The target is adenosylmethionine decarboxylase from the DPANN group.

Target sequence: MKVKKIHGKGNHLIVDAVDVNSKILDDKRFIKNFLKELPKVVEMHTLTRPKVIRATPKEYDTGGITGFVILSESNISIHTYPQEGKFYLDLFSCMEFNVDKAMSYIKEKFQLKNFKKSLLKRGNY

Starting nanobody (both chains are numbered sequentially): QVQLQESGGGLVQAGGSLRLSCAASGSDSIPEIMGWYRQAPGKQREFVAISLPTHNVYAGSVKGRFTISRDNAKNTVYLQMNSLEPEDTAVYYCNVFHKRKTYWGQGTQVTVSA

Predicted structure:
């Protein structure tokens, strides 16, 4: 097989959280630090600094913070909705990463009490 | 460049305690993330605990029983292991993530007898 050994072992970790502290969800610095830390926790190399943007409220969208960071093998995105106490997190990687460590970190960082985790296999054909 | 020296492993009875140490040398700055992993015979290496600047993170299987701490003046990370059970028997590895690179210690054996 000529495929790089990291192919066919991709993981996509999806975390949908509710009842999260609204103040931290509305804190750009907190979200930026989270996007700096999570790559280190999963031992991945960042290609850029995290991009973190505050979205203004709209007719059907209460606004929040959207963040993204590009990794050599992966990307991480997060969308927060402070007024609703929610966030949506995606960590996609073409490579295996320690999912238990990642989830343990995320749960502690946001003090999660109520969330749904999904893990999808990627690239295995 | 970062070199890790582990100590504190050994044989202990179930219910007992051990404290592991891992000294990091060869770095001109304090590692941001230091931690512990373990590998039992026939199993994959698993995460145990990490120490970040602001807080610590534990695997579910050890939370409440193990405590990670560090002494930044000595570039040393510790793992206090209480209420040990035979299932904790493994080689324990120190791990450091520093300047985008991961370093591993040689491992120290912990054996918990019934």
């Amino acid at each position: 097989m000529k495929v790089k050994k990291i192919h066919g072992k991709g993981n996509h970790l999806i975390v949908d959280a509710v009842d999260v502290n609204s103040k931290i969800l509305d804190d750009k610095r907190f979200i930026k630090n989270f996007l700096k830390e999570l790559p280190k926790v999963v031992e991945m190399h960042t290609l850029t600094r995290p991009k973190v943007i505050r979205a203004t409220p709209k007719e059907y969208d209460t606004g929040g913070i959207t963040g993204f960071v590009i990794l050599s093998e992966s990307n991480i995105s997060i969308h927060t909705y402070p007024q609703e106490g929610k966030f949506y997190l995606d960590l996609f990687s073409c490579m295996e990463f320690n999912v238990d460590k990642a989830m343990s970190y995320i749960k502690e960082k946001f003090q999660l009490k109520n969330f749904k985790k999904s893990l999808l296999k990627r690239g295995n054909y | 460049q970062v070199q890790l020296q582990e100590s504190g492993g050994g044989l202990v009875q179930a219910g007992g305690s051990l404290r592991l140490s891992c000294a990091a040398s060869g770095s001109d700055s304090i590692p941001e993330i230091m931690g512990w992993y373990r590998q039992a015979p026939g199993k994959q290496r698993e995460f145990v605990a990490i120490s970040l600047p602001t807080h610590n993170v534990y695997a579910g299987s050890v939370k409440g029983r193990f405590t990670i701490s560090r002494d930044n003046a000595k570039n040393t990370v510790y793992l206090q292991m209480n209420s040990l059970e035979p299932e904790d028997t493994a080689v324990y590895y120190c791990n450091v993530f520093h300047k985008r690179k991961t370093y591993w210690g040689q491992g120290t054996q912990v054996t918990v007898s019934a």

Every structure and binding outcome here is computed, not measured.

## Step 1: Position 33

Is the I33R variant a stronger or weaker binder than the starting design?

Prediction: Much weaker. The binder's Ile33, in CDR1, rests against the target's Lys40 and Val41, and with arginine there the nanobody has no reliable placement. A long, positive side chain is probably a poor match for a greasy valine flanked by a lysine. The starting sequence remains the working design.

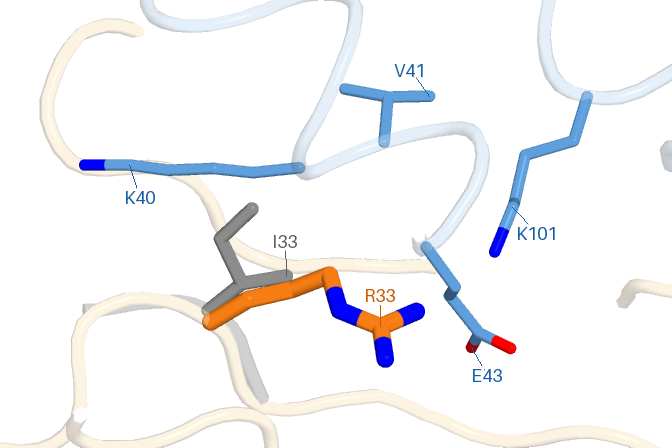
I33R laid onto the starting pose, with the old side chain gray, the new one orange, and the target's Lys40, Val41, Glu43 and Lys101 blue. In every panel, a dashed line is a polar contact in that particular model; the description keeps to bonds found in a majority of the models.

## Step 2: Positions 33 and 100

What is the expected binding outcome of I33L with R100E?

Prediction: Probably unchanged binding. The binder's Leu33 keeps the target's Val41 but lets go of Lys40, while the binder's Leu52 also reaches Val41. In CDR3, Glu100 does what Arg100 did, lying against the target's His45 and hydrogen bonding to it and to the Thr46 backbone. These contacts seem not to need a positive charge. Neither replacement is kept.

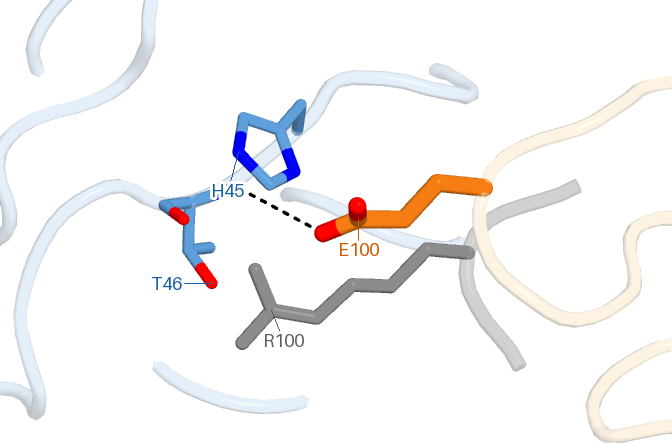
R100E beside the target's His45 and Thr46.

## Step 3: Positions 58 and 102

Does Y58T with T102R favour or disfavour binding?

Prediction: It strongly disfavours binding. The binder's Tyr58, in CDR2, only grazes the target's Ser104, while Thr102, in CDR3, sits against the target's Glu43. Arginine might seem a natural partner for that glutamate, yet the variant finds no dependable binding position. Its length may be a problem, though either replacement could be responsible. Both are dropped.

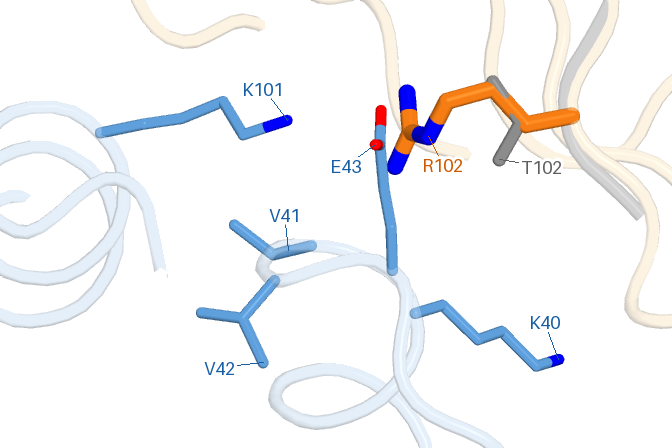
T102R laid onto the working design's pose, near the target's Lys40, Glu43 and Lys101.

## Step 4: Positions 32, 55, 100 and 102

Is the combination of E32W, H55R, R100A and T102A a favourable change?

Prediction: No, highly unfavourable. The complex becomes too uncertain to read new contacts from. Tryptophan cannot make the salt bridge from the binder's Glu32 to the target's Lys40, and the alanines offer little to the target's His45 and Glu43. These losses could mask any attraction between the binder's Arg55 and the target's Glu108, which His55 touched. The working design stands.

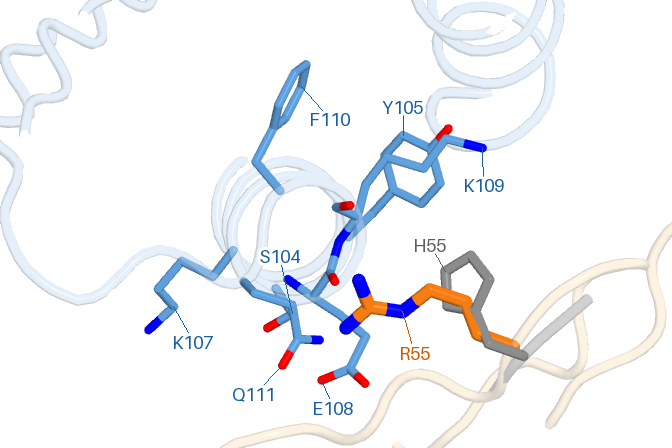
H55R laid onto the working design's pose, near the target's Tyr105, Glu108 and Lys109.

## Step 5: Positions 57 and 97

Does V57N with F97N make a stronger or weaker binder than the working design?

Prediction: Far weaker. The binder's Val57 lies against the target's Ser104 and Tyr105, and its Phe97 against the target's Lys40 and Glu43. With asparagine at both positions, no convincing complex emerges. Even charged residues have hydrocarbon stems, and a small polar amide probably covers them less well than a phenyl ring. The pair is set aside.

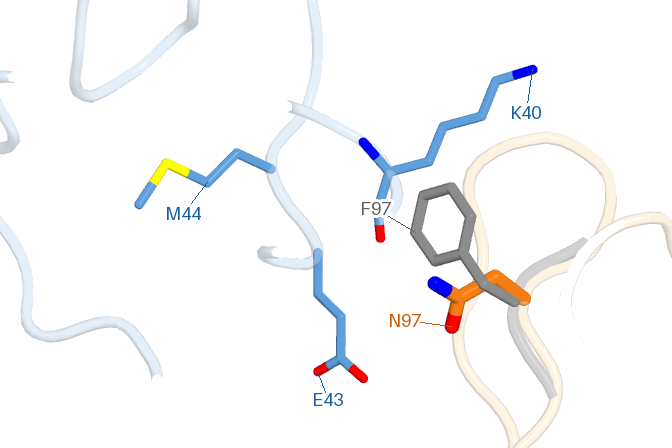
F97N laid onto the working design's pose, beside the target's Lys40, Glu43 and Met44.

## Step 6: Positions 32, 53, 58 and 95

What should we expect from E32K, P53T, Y58W and N95R together?

Prediction: Probably greatly diminished binding. The binder's Pro53 has no lasting target contact, and its Tyr58 and Asn95 only brush the target's Ser104 and Glu43, respectively. The variant cannot be placed reliably. One plausible cause is E32K, which swaps the salt bridge to the target's Lys40 for a meeting of like charges. None of the replacements is kept.

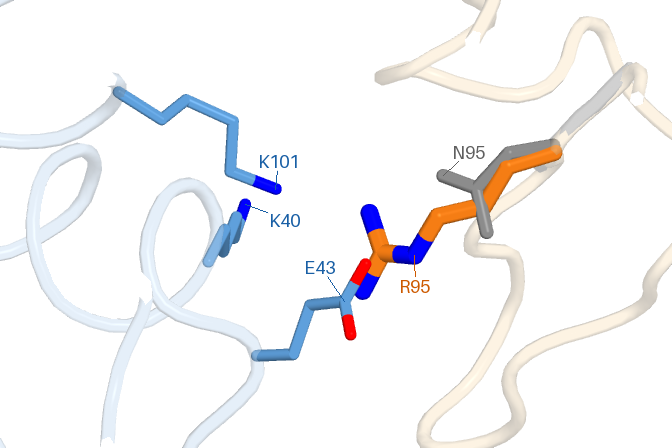
N95R laid onto the working design's pose, near the target's Lys40, Glu43 and Lys101.

## Step 7: Positions 95 and 97

Do N95F and F97I together help or hinder binding?

Prediction: They hinder it severely. This pair gives the binder a ring at 95, where asparagine skimmed the target's Glu43, and removes the ring at 97 that covered Lys40 and Glu43. No trustworthy arrangement results, which suggests that hydrophobicity alone is not enough and that shape matters in CDR3. The working design is unchanged.

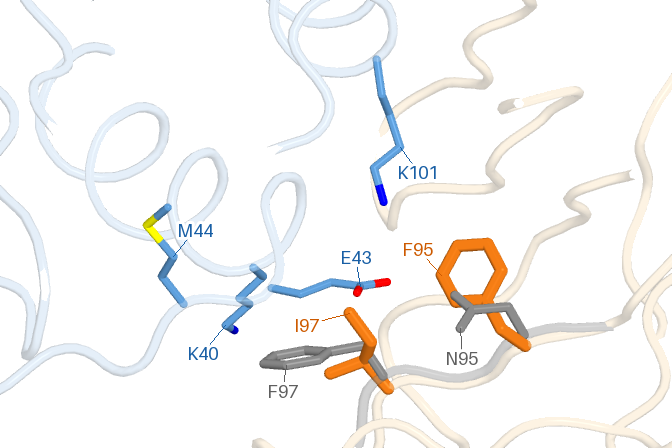
F97I and N95F laid onto the working design's pose, near the target's Lys40, Glu43, Met44 and Lys101.

## Step 8: Positions 97 and 102

Would F97Y with T102D be favourable for binding?

Prediction: No, very unfavourable. The binder's Phe97 and Thr102 both touch the target's Glu43. Tyrosine preserves the ring but adds a hydroxyl, and aspartate brings a negative charge toward the glutamate. Repulsion could explain why the variant has no settled position, so tyrosine cannot be judged separately. Both replacements are discarded.

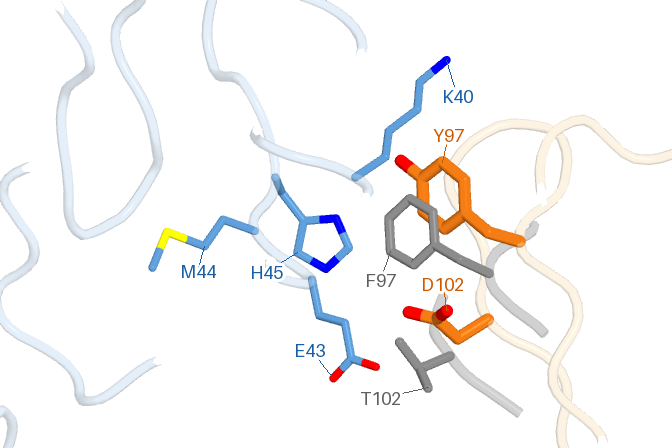
F97Y and T102D with the target's Lys40, Glu43, Met44 and His45.

## Step 9: Positions 95 and 100

Is the variant with N95K and R100H stronger or weaker than the working design?

Prediction: Much weaker. Lysine replaces the binder's Asn95 at the edge of the target's Glu43, and histidine replaces the arginine that hydrogen bonds to the target's His45 and Thr46. The resulting complex is unreliable. Since position 100 accepted glutamate in step 2, suspicion leans toward Lys95, although a rigid histidine ring could also fit badly. Neither is retained.

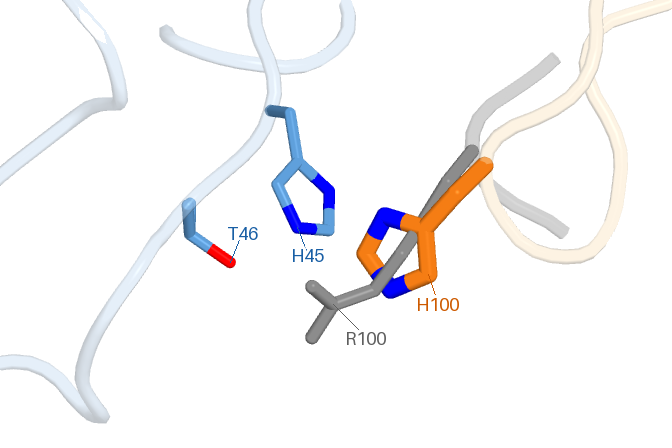
R100H next to the target's His45 and Thr46.

## Step 10: Positions 59 and 97

How is binding expected to respond to A59N with F97L?

Prediction: It probably drops sharply. The binder's Ala59 scarcely meets the target's Ser104, whereas Phe97 is in firm contact with the target's Lys40 and Glu43. The variant yields no credible binding mode. Leucine may be a poor substitute for the flat ring, though Asn59 could contribute too. The starting sequence is still the working design.

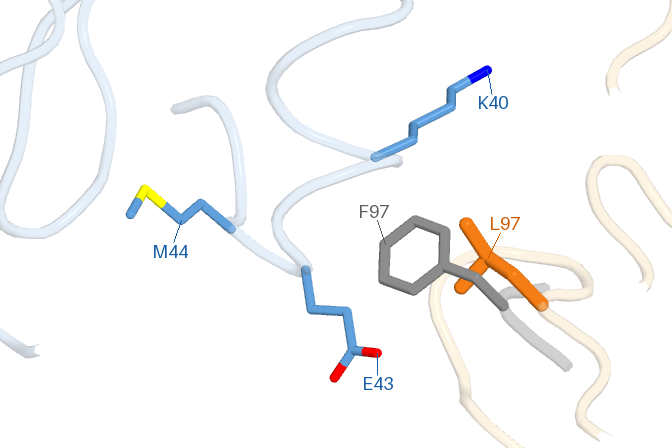
F97L beside the target's Lys40, Glu43 and Met44.

## Step 11: Position 55

Does H55F favour or disfavour binding?

Prediction: It favours binding. In CDR2, the binder's His55 touched only the target's Glu108, but Phe55 spreads across Tyr105, Glu108 and Lys109 on the same helix. A tyrosine ring and the stems of the charged residues form a fairly nonpolar surface, which likely suits phenylalanine better than the more polar histidine. H55F joins the working design.

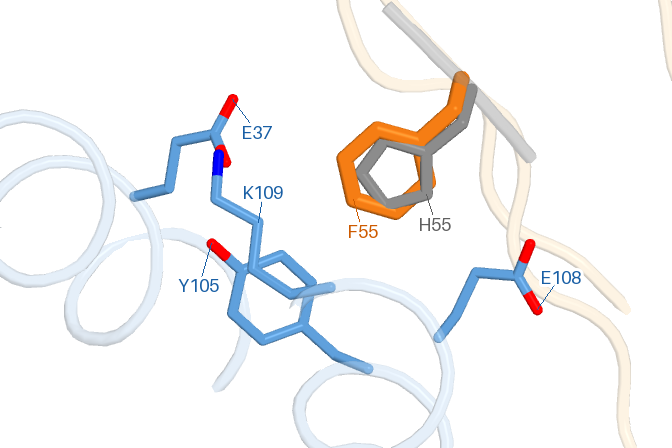
H55F with the target's Glu37, Tyr105, Glu108 and Lys109.

## Step 12: Positions 32, 57, 95 and 102

Is it favourable to add E32W, V57K, N95Y and T102H?

Prediction: No, strongly unfavourable. The binder gives up Glu32's salt bridge to the target's Lys40, puts a charge where Val57 met the target's Ser104 and Tyr105, and brings rings to positions 95 and 102 near the target's Glu43. With the variant's placement uncertain, the blame cannot be divided. The working design keeps only H55F.

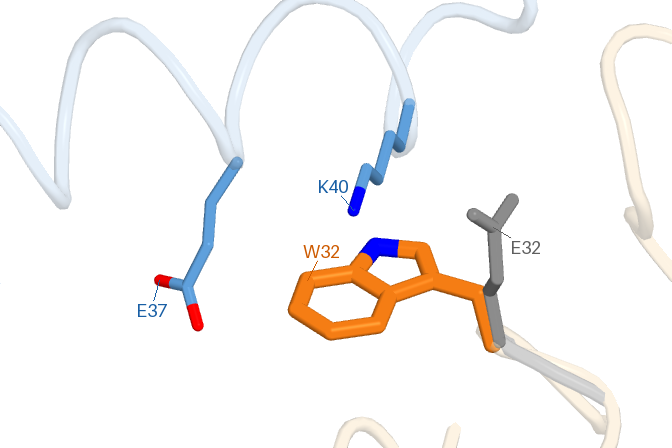
E32W laid onto the working design's pose, near the target's Glu37 and Lys40.

## Step 13: Positions 50, 55, 58 and 95

Do I50L, F55Y, Y58V and N95H give a stronger or weaker binder?

Prediction: Weaker. In CDR2, Leu50 keeps the target's Lys101 but loses Val41, and Tyr55 keeps the target's Glu108 and Lys109 but loses Tyr105. The binder's Val58, like the tyrosine before it, just grazes the target's Ser104. The binder's His95 gains a hydrogen bond to the target's Glu43, while a backbone hydrogen bond between the binder's Arg100 and the target's His45 disappears. The losses seem to outweigh the gain, and the set is dropped.

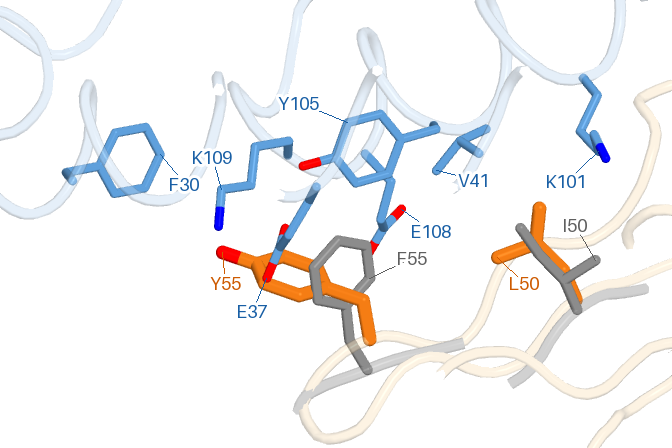
F55Y and I50L among the target's Val41, Lys101, Tyr105, Glu108 and Lys109.

## Step 14: Positions 28, 31, 33 and 58

What is the expected outcome of D28S, P31L, I33L and Y58A?

Prediction: Probably improved binding. The binder's positions 28 and 31, in CDR1, make no consistent target contact before or after. Its Leu33 lightly brushes the target's Lys40, Val41, Glu43 and Lys101, a looser fit than isoleucine had, and Ala58 still only skims the target's Ser104. The binder even loses Glu32's salt bridge to Lys40 and Arg100's backbone hydrogen bond with His45. The contacts do not explain the gain. All four replacements enter the working design.

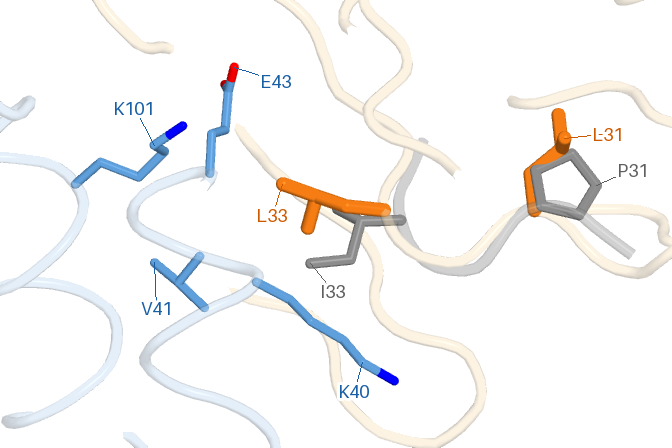
I33L and P31L with the target's Lys40, Val41, Glu43 and Lys101.

## Step 15: Positions 33, 50, 54 and 97

Do L33Q, I50L, T54V and F97H work for or against binding?

Prediction: Heavily against. The binder's Gln33 gains a hydrogen bond to the target's Lys40 backbone, and Leu50 keeps the target's Val41 and Lys101. However, the binder's Val54 loses threonine's faint contact with the target's Glu37, and His97 holds Glu43 but not Lys40.

Elsewhere, the binder's Glu32 leaves Lys40, Leu52 leaves Glu37, and Thr102 loses a hydrogen bond to Glu43. The grip on this part of the target appears to loosen broadly, and nothing is carried forward.

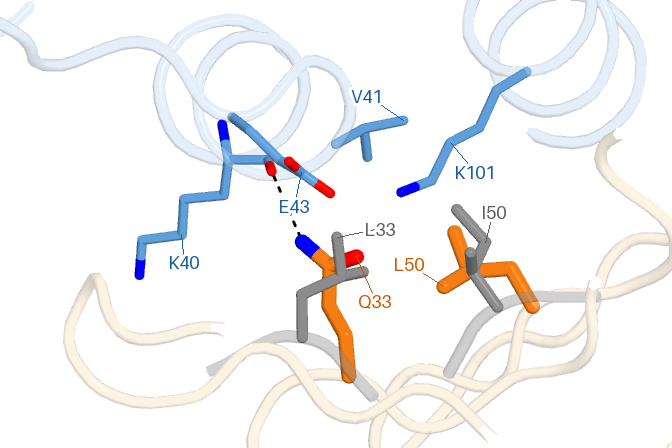
L33Q and I50L near the target's Lys40, Val41, Glu43 and Lys101.

## Step 16: Position 55

Is F55H a favourable change?

Prediction: No, unfavourable. The binder's His55 touches the target's Tyr105 but gives up Glu108 and Lys109. A new hydrogen bond from the binder's Thr54 to the target's Glu37 does not appear to compensate. This reverses step 11 in a different background and again suggests that the helix prefers nonpolar cover. Phe55 stays.

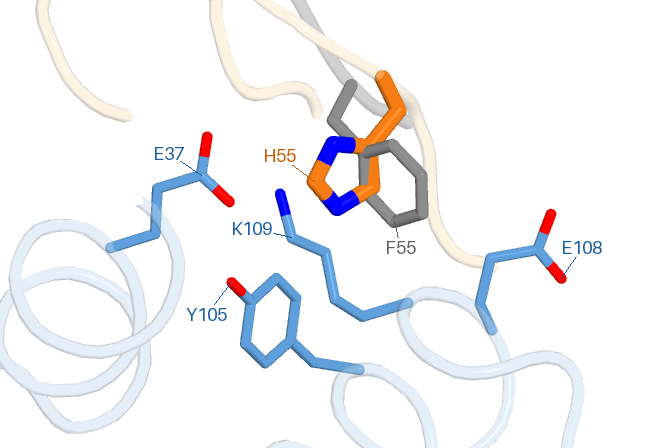
F55H with the target's Glu37, Tyr105, Glu108 and Lys109.

## Step 17: Positions 32, 33, 52 and 97

Is the variant with E32D, L33R, L52W and F97L stronger or weaker than the working design?

Prediction: Far weaker. No dependable complex emerges. The binder's Arg33 was already damaging on its own in step 1 and may be reason enough. The variant also shortens Glu32 beside the target's Lys40, removes the ring at 97, and puts bulky tryptophan where Leu52 touched the target's Glu37 and Tyr105. The working design stands.

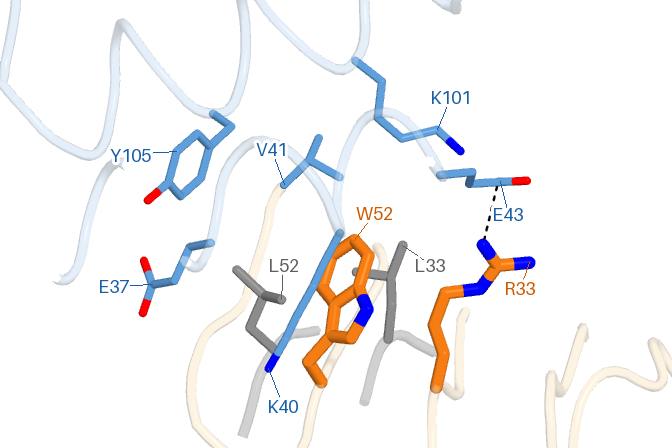
L52W and L33R among the target's Glu37, Lys40, Val41 and Tyr105.

## Step 18: Positions 50 and 55

What is the likely effect of I50F with F55M?

Prediction: Probably improved binding. The binder's Phe50 keeps isoleucine's contacts with the target's Val41 and Lys101 and extends to Tyr105, plausibly filling more of the space between the helices. Met55 covers the target's Tyr105, Glu108 and Lys109 as phenylalanine did, so a ring seems unnecessary there. Hydrogen bonds also form from the binder's Thr54 to the target's Glu37 and from Arg100 to the target's Thr46 backbone. The credit belongs to the pair, and both are kept.

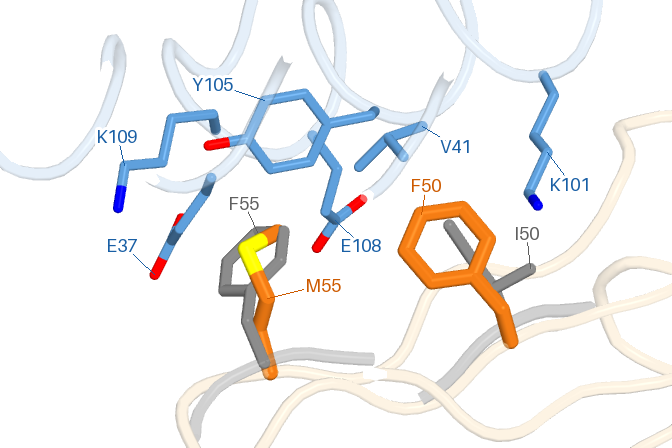
F55M and I50F among the target's Glu37, Val41, Lys101, Tyr105, Glu108 and Lys109.

## What this target wants

The best design overall carries D28S, P31L, I33L, I50F, H55M and Y58A. It is predicted to bind far better than the start, with a confidently modelled interface.

Final sequence: QVQLQESGGGLVQAGGSLRLSCAASGSSSILELMGWYRQAPGKQREFVAFSLPTMNVAAGSVKGRFTISRDNAKNTVYLQMNSLEPEDTAVYYCNVFHKRKTYWGQGTQVTVSA

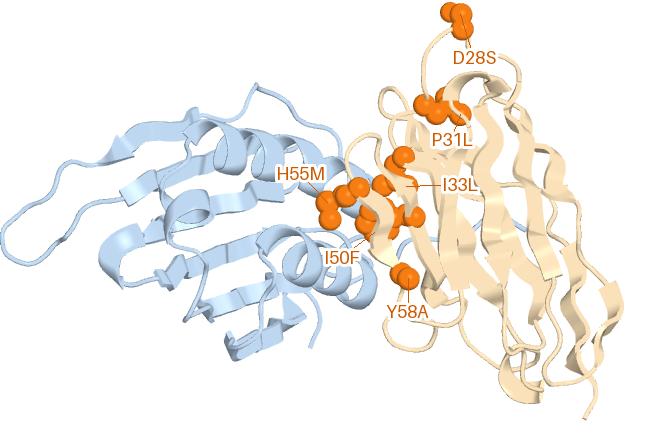
The final complex, with the target pale blue, the binder pale orange, and side chains that differ from the start as orange spheres.

The predictions favour nonpolar cover over the target's Val41 and Tyr105 and the stems of their charged neighbours. On the binder, that means leucine or isoleucine at 33, phenylalanine at 50, and methionine or phenylalanine at 55, supported by Leu52 and Val57. Single replacements give the clearest evidence: avoid arginine at 33, and prefer phenylalanine to histidine at 55.

Polar contacts complete the modelled interface. The binder's Thr54 hydrogen bonds to the target's Glu37, Thr102 to Glu43, and Arg100 to the Thr46 backbone, though glutamate also seems acceptable at 100. In the framework, which was never varied, Tyr37 hydrogen bonds to the target's Lys101, Phe47 lies against Asp100, Lys101 and Ser104, and Lys63 forms a salt bridge with Glu108.

The predictions also favour leaving the binder's Glu32, Val57, Asn95, Phe97 and Thr102 alone. Every variant that changed one of them fared worse, though always with other replacements present. Around the target's Lys40 and Glu43, they point to keeping the flat Phe97 ring and small neutral residues at 95 and 102, and to avoiding extra bulk or charge.